# Side-chain swaps in a minibinder against RecO

The target is the DNA repair protein RecO from Gammaproteobacteria: MLAELESKQAFILHTRAFKENQLIIEFLVEGEGRLSIIASKGGKKNSARTALLQPFRPLIIKYKVGRGLHSLKSVELNPESADIRLKSKSLFCGFYLNEVLCRLCKSDAQYDELFPLYDYAISHLQHSSEREIDTQSGMYLEAILRQFEYRLLVMLGYGISFDYDLHSEADIKADKYYELLAGSGFVFSNTPQRAIIGSDLMGIDSFLNTDLEIEKLSAHKLKLAKLILRACLHRHLGDKPLKSRELFRK

The starting binder has 69 residues: SEAEEIIRELKKADPNDPDVFRRGLYIYIFGEFDTPEEKALSREIAELLRRLLRQIEEDDKEGFEPLRD

A model of the two together, with the target as the first chain:
Amino acid sequence: MLAELESKQAFILHTRAFKENQLIIEFLVEGEGRLSIIASKGGKKNSARTALLQPFRPLIIKYKVGRGLHSLKSVELNPESADIRLKSKSLFCGFYLNEVLCRLCKSDAQYDELFPLYDYAISHLQHSSEREIDTQSGMYLEAILRQFEYRLLVMLGYGISFDYDLHSEADIKADKYYELLAGSGFVFSNTPQRAIIGSDLMGIDSFLNTDLEIEKLSAHKLKLAKLILRACLHRHLGDKPLKSRELFRK
Amino acid sequence: SEAEEIIRELKKADPNDPDVFRRGLYIYIFGEFDTPEEKALSREIAELLRRLLRQIEEDDKEGFEPLRD
């Protein structure tokens, strides 16, 4: 039976109670996306299995496809992945990623690129957690979050153009100024004090689409990327606040 | 309930207990708080978590900037 099921890489996003002795586990699954999978809670006899059923641990699972809910058949730690132990700031960031992902991505919808996107982000959060005393750790964490947010939006078809003016469709120019129009895109501006210079938009675009390089990070560009992506995310999250961000409100 | 238990643990825990902090975050972010009583528990968990966050921020305020408004 189990020998016939394909093994899939997975992460747990969160779980919820289901009936008397069961859980519904929201998995992120390689080659699929989000899947809701039923598992038994287990008892003391399955304590090792229960310990694996946590967020952020890279897993290998086998499950049986159902018409409604799928059923978990096996779970084990992925032997090809380093152990993941998010701490402090990285732990907050990990829960933020899970919350955003769950708010924007539908269960049982196909998102082929979602798993590698998340795996990349979690791996970098782990590296940052191991280097918490590094003076650049805050910039590194921000870069991870901004890339995840942008790439998630693009994957969902919600990305904005860094190449063209939203209204005129003219090329964005390095020496011209542009304002972000309500998270939809950039428009030429005659008011430099309230705008972003095109060369910064080009730098941000490059950063959002390439691998992280600590020595190339700019605090200025990260601050701008934060403003841009918060506006873009707001368009699609609506008015319900993210719980992970509510803890930082005064 | 799970919320009531984590509140008791957050009140008694060493501020540096990473397991209680992690479970508190998880319950707060992904827990179901539908009734007015449950929403009050959610707010209490949030206040306890903010107290622990303030301690961490005294050591590295720049580190949490990515999550701020």

The site is mostly helical. RecO presents a hydrophobic surface made of Leu91, Phe92, Phe95, Tyr96, Leu247 and Phe248, along with the basic residues Lys89, Lys226, Arg230, Lys243 and Arg245. Its His14 and Thr15 contribute from a strand. The binder engages this site with helix 2, helix 3 and a C-terminal tail.

All structures and effects here are computed, with outcomes drawn from comparing modelled interfaces rather than from measurement. Each design is built on, and compared with, the best so far, called the incumbent.

## D59R

Swapping Asp59 in binder helix 3 for arginine is predicted to be beneficial. The aspartate has no stable partner, whereas the longer arginine reaches a hydrogen bond with target Ser88. Binder Ile56 also gains contact with target Lys89, and binder Phe64 with target Cys93 and Leu141. D59R is carried forward.

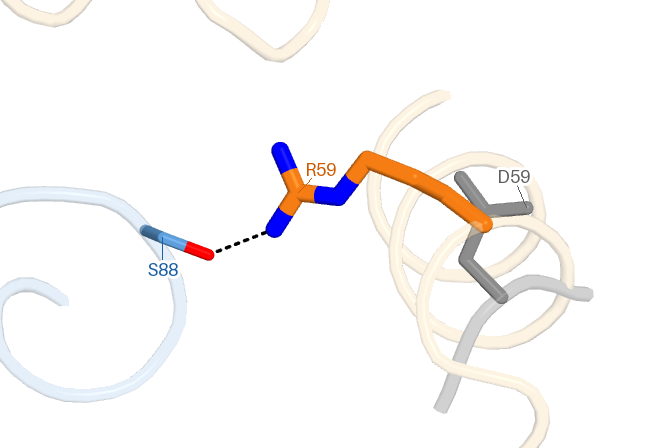
D59R beside target Ser88, with the old side chain gray, the new one orange and the target blue. Only one of the repeated predictions is pictured each time, with dashes for its possible hydrogen bonds; some don't hold up in repeat predictions, and the text doesn't count them.

## I29Q

I29Q, in helix 2, is predicted to be deleterious. Binder Ile29 rests against target Phe95, Glu99, Lys243 and Ser244. Glutamine keeps only Phe95, adding a hydrogen bond to its backbone, and neighboring binder Phe30 loses target Asn98 and Glu99. The polar bond seems a poor trade for hydrophobic packing, and Ile29 stays.

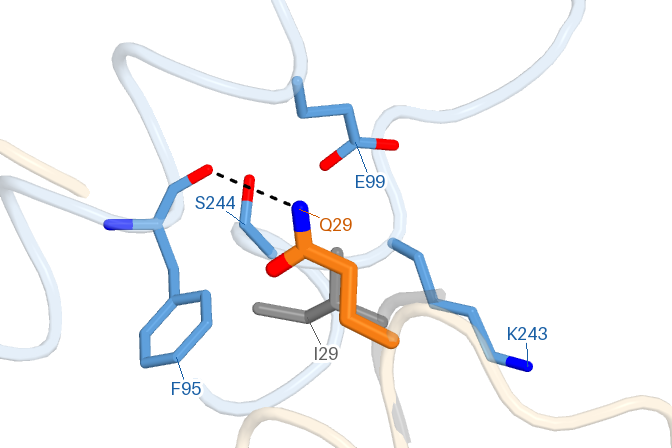
I29Q among target Phe95, Glu99, Lys243 and Ser244.

## R59Y

The prediction for R59Y is deleterious. Tyrosine gives up the hydrogen bond to target Ser88 and finds no lasting replacement. Since aspartate also lacks that bond, arginine's flexible reach probably matters more than bulk. The incumbent keeps Arg59.

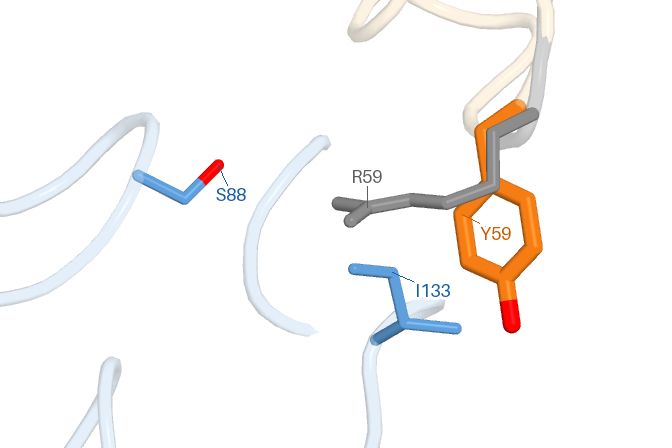
R59Y with target Ser88 and Ile133.

## E65R

Reversing a charge in the tail with E65R is predicted to be strongly deleterious. Binder Glu65 holds target Lys226 through a salt bridge and a backbone hydrogen bond. With arginine, the binder adopts another pose in which this residue only grazes target Lys41 and Gly42. Repulsion from Lys226 is a plausible cause, and the swap is dropped.

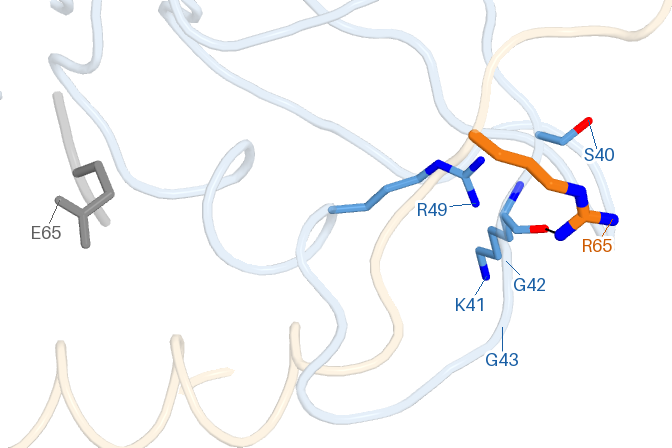
E65R near target Lys41 and Gly42, with the old binder laid onto the new pose.

## L25D

L25D, in helix 2, is predicted to be strongly deleterious. Binder Leu25 nestles against target Leu91, Phe92 and Phe95, while aspartate makes no consistent contact. Binder Arg22 also loses its packing against target Leu91. This nonpolar patch probably cannot repay the cost of stripping water from a carboxylate, and Leu25 remains.

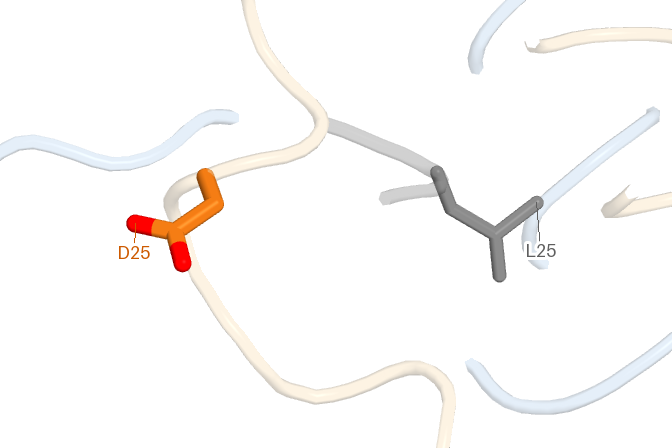
L25D, with the old binder superposed on the new pose.

## I29E

A strongly deleterious effect is predicted for I29E. The design has no reliable pose, so its contacts cannot be interpreted. The incumbent, which stands, suggests a reason: glutamate would put a negative charge where isoleucine meets target Phe95 and the acidic Glu99.

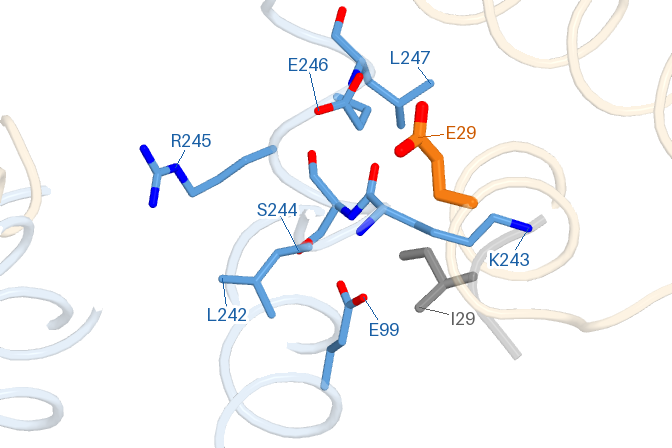
I29E laid onto the earlier pose, near target Glu99, Lys243 and Ser244.

## F21I

Replacing Phe21 of helix 2 with isoleucine is predicted to be beneficial. Phenylalanine touches only target Phe92, whereas isoleucine meets Leu91 as well, so the compact, branched shape may fit this patch better. Elsewhere, binder Arg22 gains a hydrogen bond to target Gln54, and binder Leu67 loses target Phe92. This design becomes the incumbent.

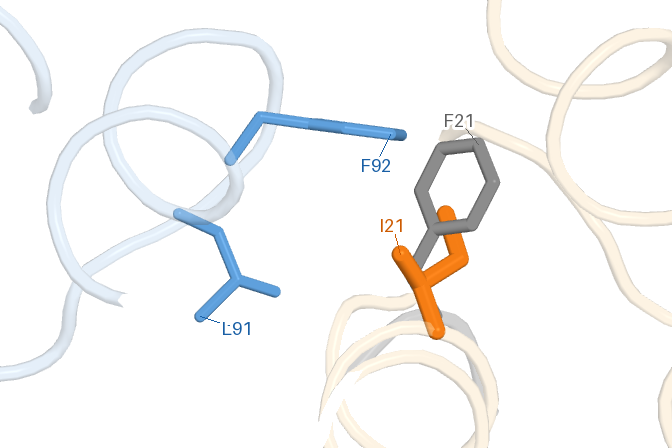
F21I against target Leu91 and Phe92.

## Y26N

Y26N, in helix 2, is predicted to be neutral. Binder Tyr26 lies against target His14, Thr15 and Phe95 and hydrogen-bonds to both the side chain and backbone of Thr15. Asparagine preserves the His14 and Phe95 contacts and the backbone bond, which is apparently enough to match tyrosine. The swap is not adopted.

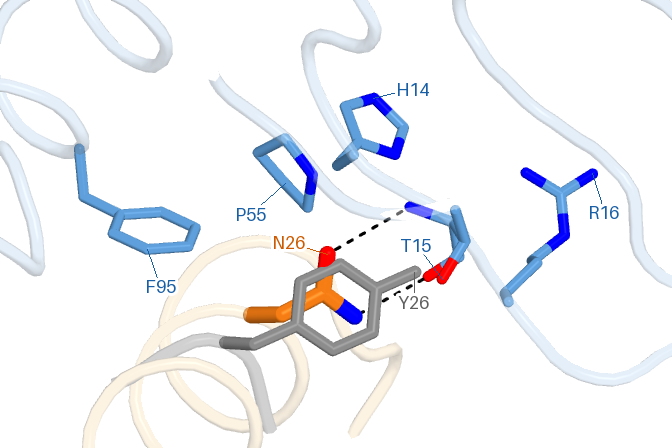
Y26N with target His14, Thr15 and Phe95.

## G31Y

Adding a ring to the loop after helix 2 with G31Y is predicted to be neutral. Glycine and tyrosine alike merely brush target Lys243, so the added bulk appears to find nothing to grip. Gly31 stays.

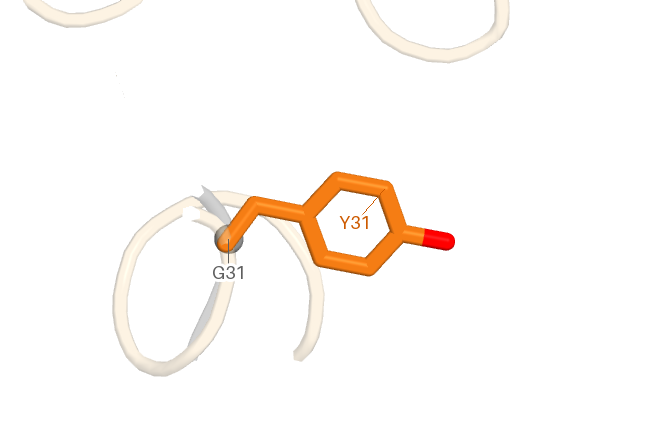
G31Y in the binder loop.

## F33W

In the same loop, F33W has a neutral predicted effect. Tryptophan, like phenylalanine, makes only glancing contact with target Lys243, suggesting that this position is peripheral. The incumbent is unchanged.

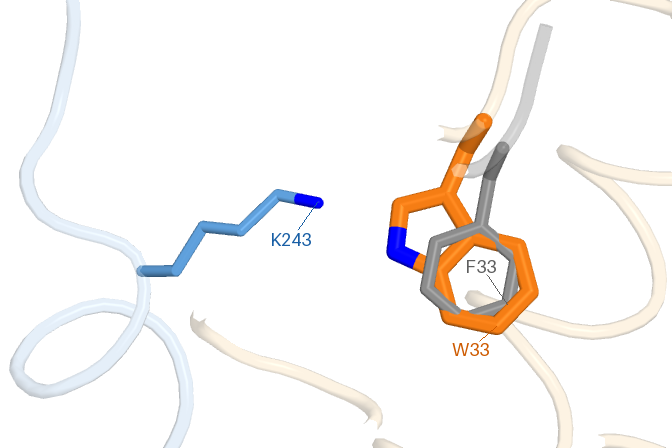
F33W near target Lys243.

## I56E and R68L

Together, I56E in helix 3 and R68L in the tail are predicted to be deleterious. Binder Glu56 keeps isoleucine's contact with target Ser88 but loses Lys89. Binder Leu68 still lies against target Phe248, but the hydrogen bond to that residue's backbone disappears, as do those from the binder backbone to target Lys226 and Arg230. Binder Arg59 also releases target Ser88. Lost polar anchoring may explain the result, though neither swap is isolated. Both are dropped.

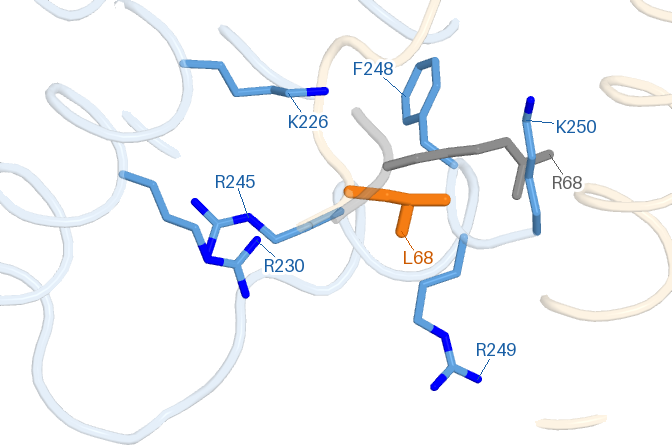
R68L among target Lys226, Arg230 and Phe248.

## E62Q and F64V

The tail swaps E62Q and F64V are predicted to be neutral as a pair. Binder residue 62 loses its backbone hydrogen bond to target Lys89. Where binder Phe64 contacts target Lys89, Cys93, Leu141 and Phe248, valine meets only target Asp134. The salt bridge to target Lys89 passes from binder Asp60 to Glu57. The contacts do not explain why these losses cost so little. Neither swap is kept.

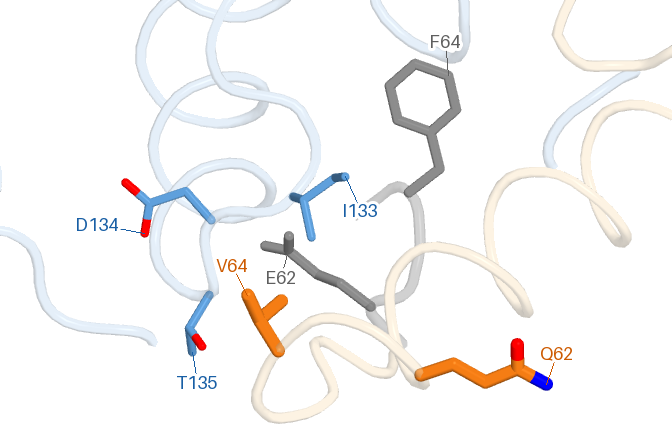
F64V and E62Q near target Ile133, Asp134 and Thr135, with the old binder laid onto the new pose.

## P18L and D69P

Combining P18L in helix 2 with D69P at the C-terminus is predicted to be neutral. Leucine touches target Lys87 just as binder Pro18 does. Binder Pro69 forfeits the aspartate's salt bridges to target Arg230, Arg245 and Arg249. Such bridges may be worth little at a mobile chain end, unless the leucine offsets their loss. The incumbent stands.

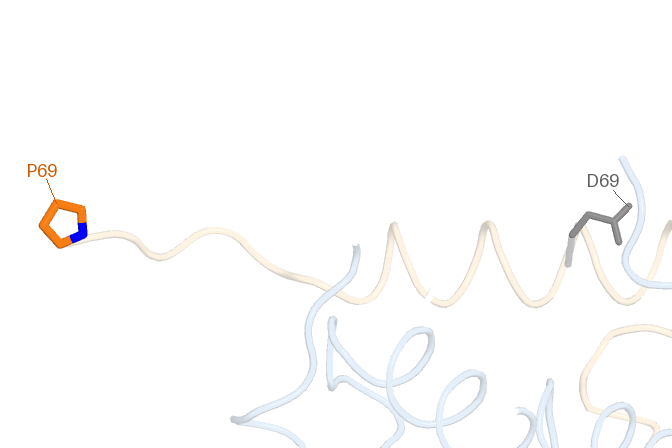
D69P, with the old binder superposed on the new pose.

## L25F and L67I

The design carrying L25F and L67I is predicted to be deleterious. Binder Phe25 keeps target Phe92 and Phe95 but leaves Leu91 for Ser244, Leu247 and Phe248. In the tail, Ile67 keeps target Tyr96 and Phe248, loses Leu145, and adds Phe92, Cys93, Arg245 and a backbone bond to Arg230. Meanwhile, binder Phe30 loses target Phe95. The altered shapes may disturb neighboring packing despite their wider reach, but the effect cannot be assigned to either swap. Both leucines stay.

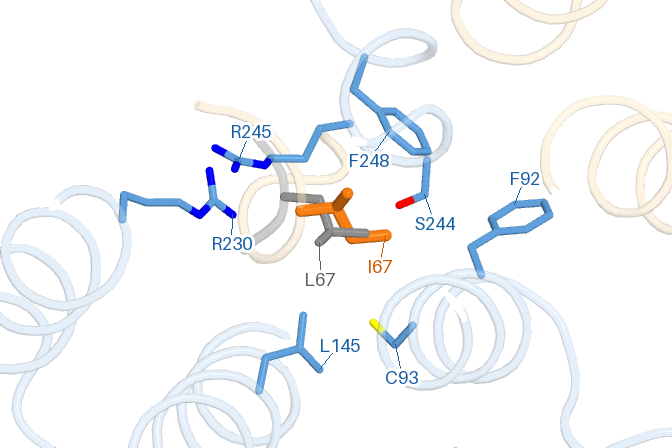
L67I among target Phe92, Cys93, Leu145 and Phe248.

## L53F and D69Q

For L53F in helix 3 with D69Q in the tail, the prediction is neutral. Binder Phe53 retains leucine's contacts with target Phe92 and Phe248 and adds Lys89. Binder Gln69 loses the terminal salt bridges and only skims target Lys226 and Arg230, again suggesting that this charge is dispensable. The pair is not carried forward.

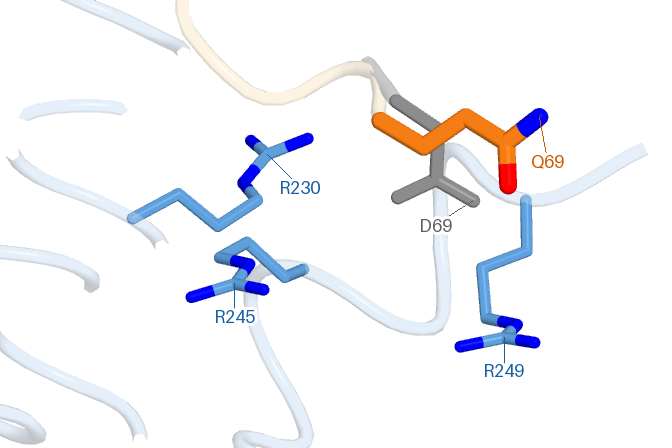
D69Q with target Arg230, Arg245 and Arg249.

## Y26F and L53A

Y26F together with L53A is predicted to be beneficial. Binder Phe26 stays against target His14, Thr15 and Phe95 without tyrosine's hydrogen bonds, and binder Ala53 still touches target Phe92 and Phe248. Binder Leu67 regains target Phe92, and binder Arg50 gains a hydrogen bond to the backbone of target Leu247. Trimming these side chains may let the helices settle better, although the credit belongs to the pair. Both swaps enter the incumbent.

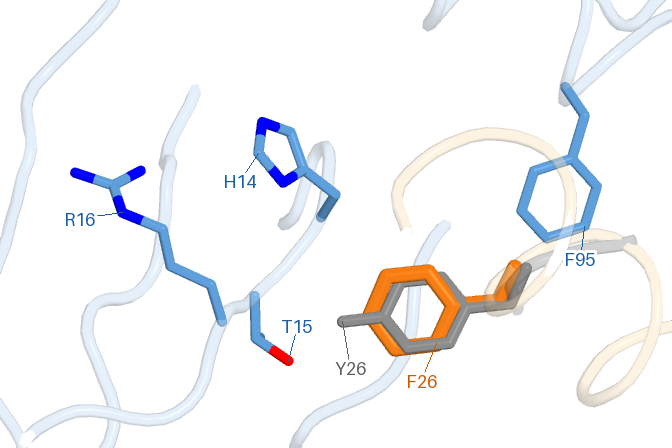
Y26F beside target His14, Thr15 and Phe95.

## A53K and E65K

Introducing lysines through A53K and E65K is predicted to be strongly deleterious. The pose shifts: binder residue 53 moves from target Phe92 and Phe248 to Phe95, and binder residue 65 loses target Lys226 without finding a stable partner. The result echoes E65R, though a charge beside the aromatic rings could also contribute. Both swaps are dropped.

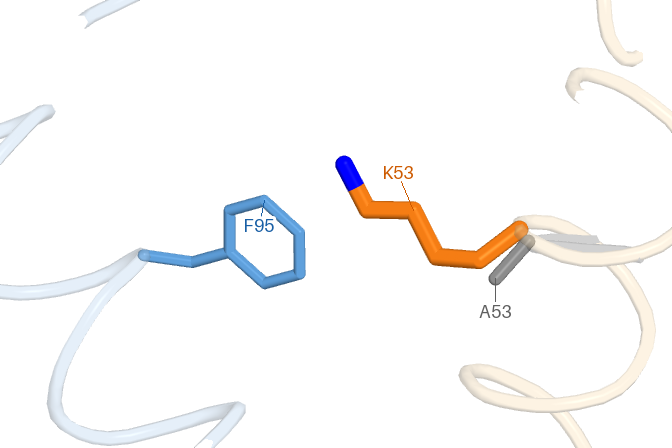
A53K near target Phe95, with the old binder laid onto the new pose.

## Y28V and L67Q

Y28V in helix 2 and L67Q in the tail are jointly predicted to be strongly deleterious. Binder Tyr28 lies along target Lys243 and Leu247, with a backbone hydrogen bond to the lysine, and valine keeps none of this. Binder Leu67 sits among target Phe92, Cys93, Tyr96, Leu145 and Phe248, whereas glutamine, in a shifted pose, just grazes target Ala48. Losing either anchor could unseat the binder, and the incumbent stands.

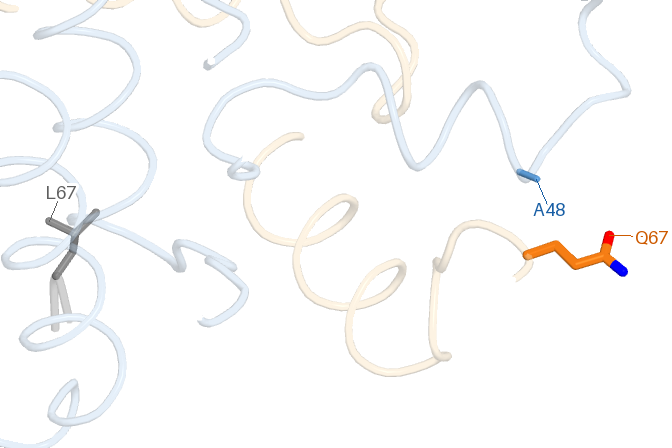
L67Q near target Ala48, with the old binder laid onto the new pose.

## The resulting design

The best design overall carries F21I, Y26F, L53A and D59R: SEAEEIIRELKKADPNDPDVIRRGLFIYIFGEFDTPEEKALSREIAELLRRLARQIEERDKEGFEPLRD

Relative to the start, these swaps together are predicted to be strongly beneficial, and the interface is modelled with confidence.

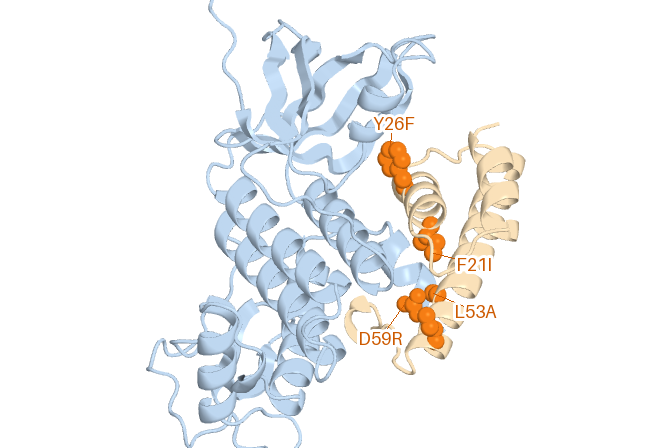
The whole final complex, with RecO pale blue, the binder pale orange and side chains that differ from the start as orange spheres.

## What RecO wants from a binder

The predictions favor a hydrophobic face on helix 2, with binder Ile21, Leu25 and Ile29 covering target Leu91, Phe92 and Phe95. Binder Tyr28 and Phe30 extend that face. Binder position 26 needs no hydrogen bond to target Thr15, at least when phenylalanine there is paired with a small alanine at 53. On helix 3, arginine is favored at 59, where it reaches target Ser88.

In the tail, the predictions favor an acidic Glu65 facing target Lys226. Binder Leu67 and Arg68 also look worth keeping, though the evidence for them, as for Tyr28 and Ile56, comes from paired swaps. Binder positions 18, 31, 33, 62, 64 and 69 tolerate the swaps tried, without predicted gain.

The changes to avoid in the binder are a carboxylate at 25, polar or acidic side chains at 29, and positive charge at 65.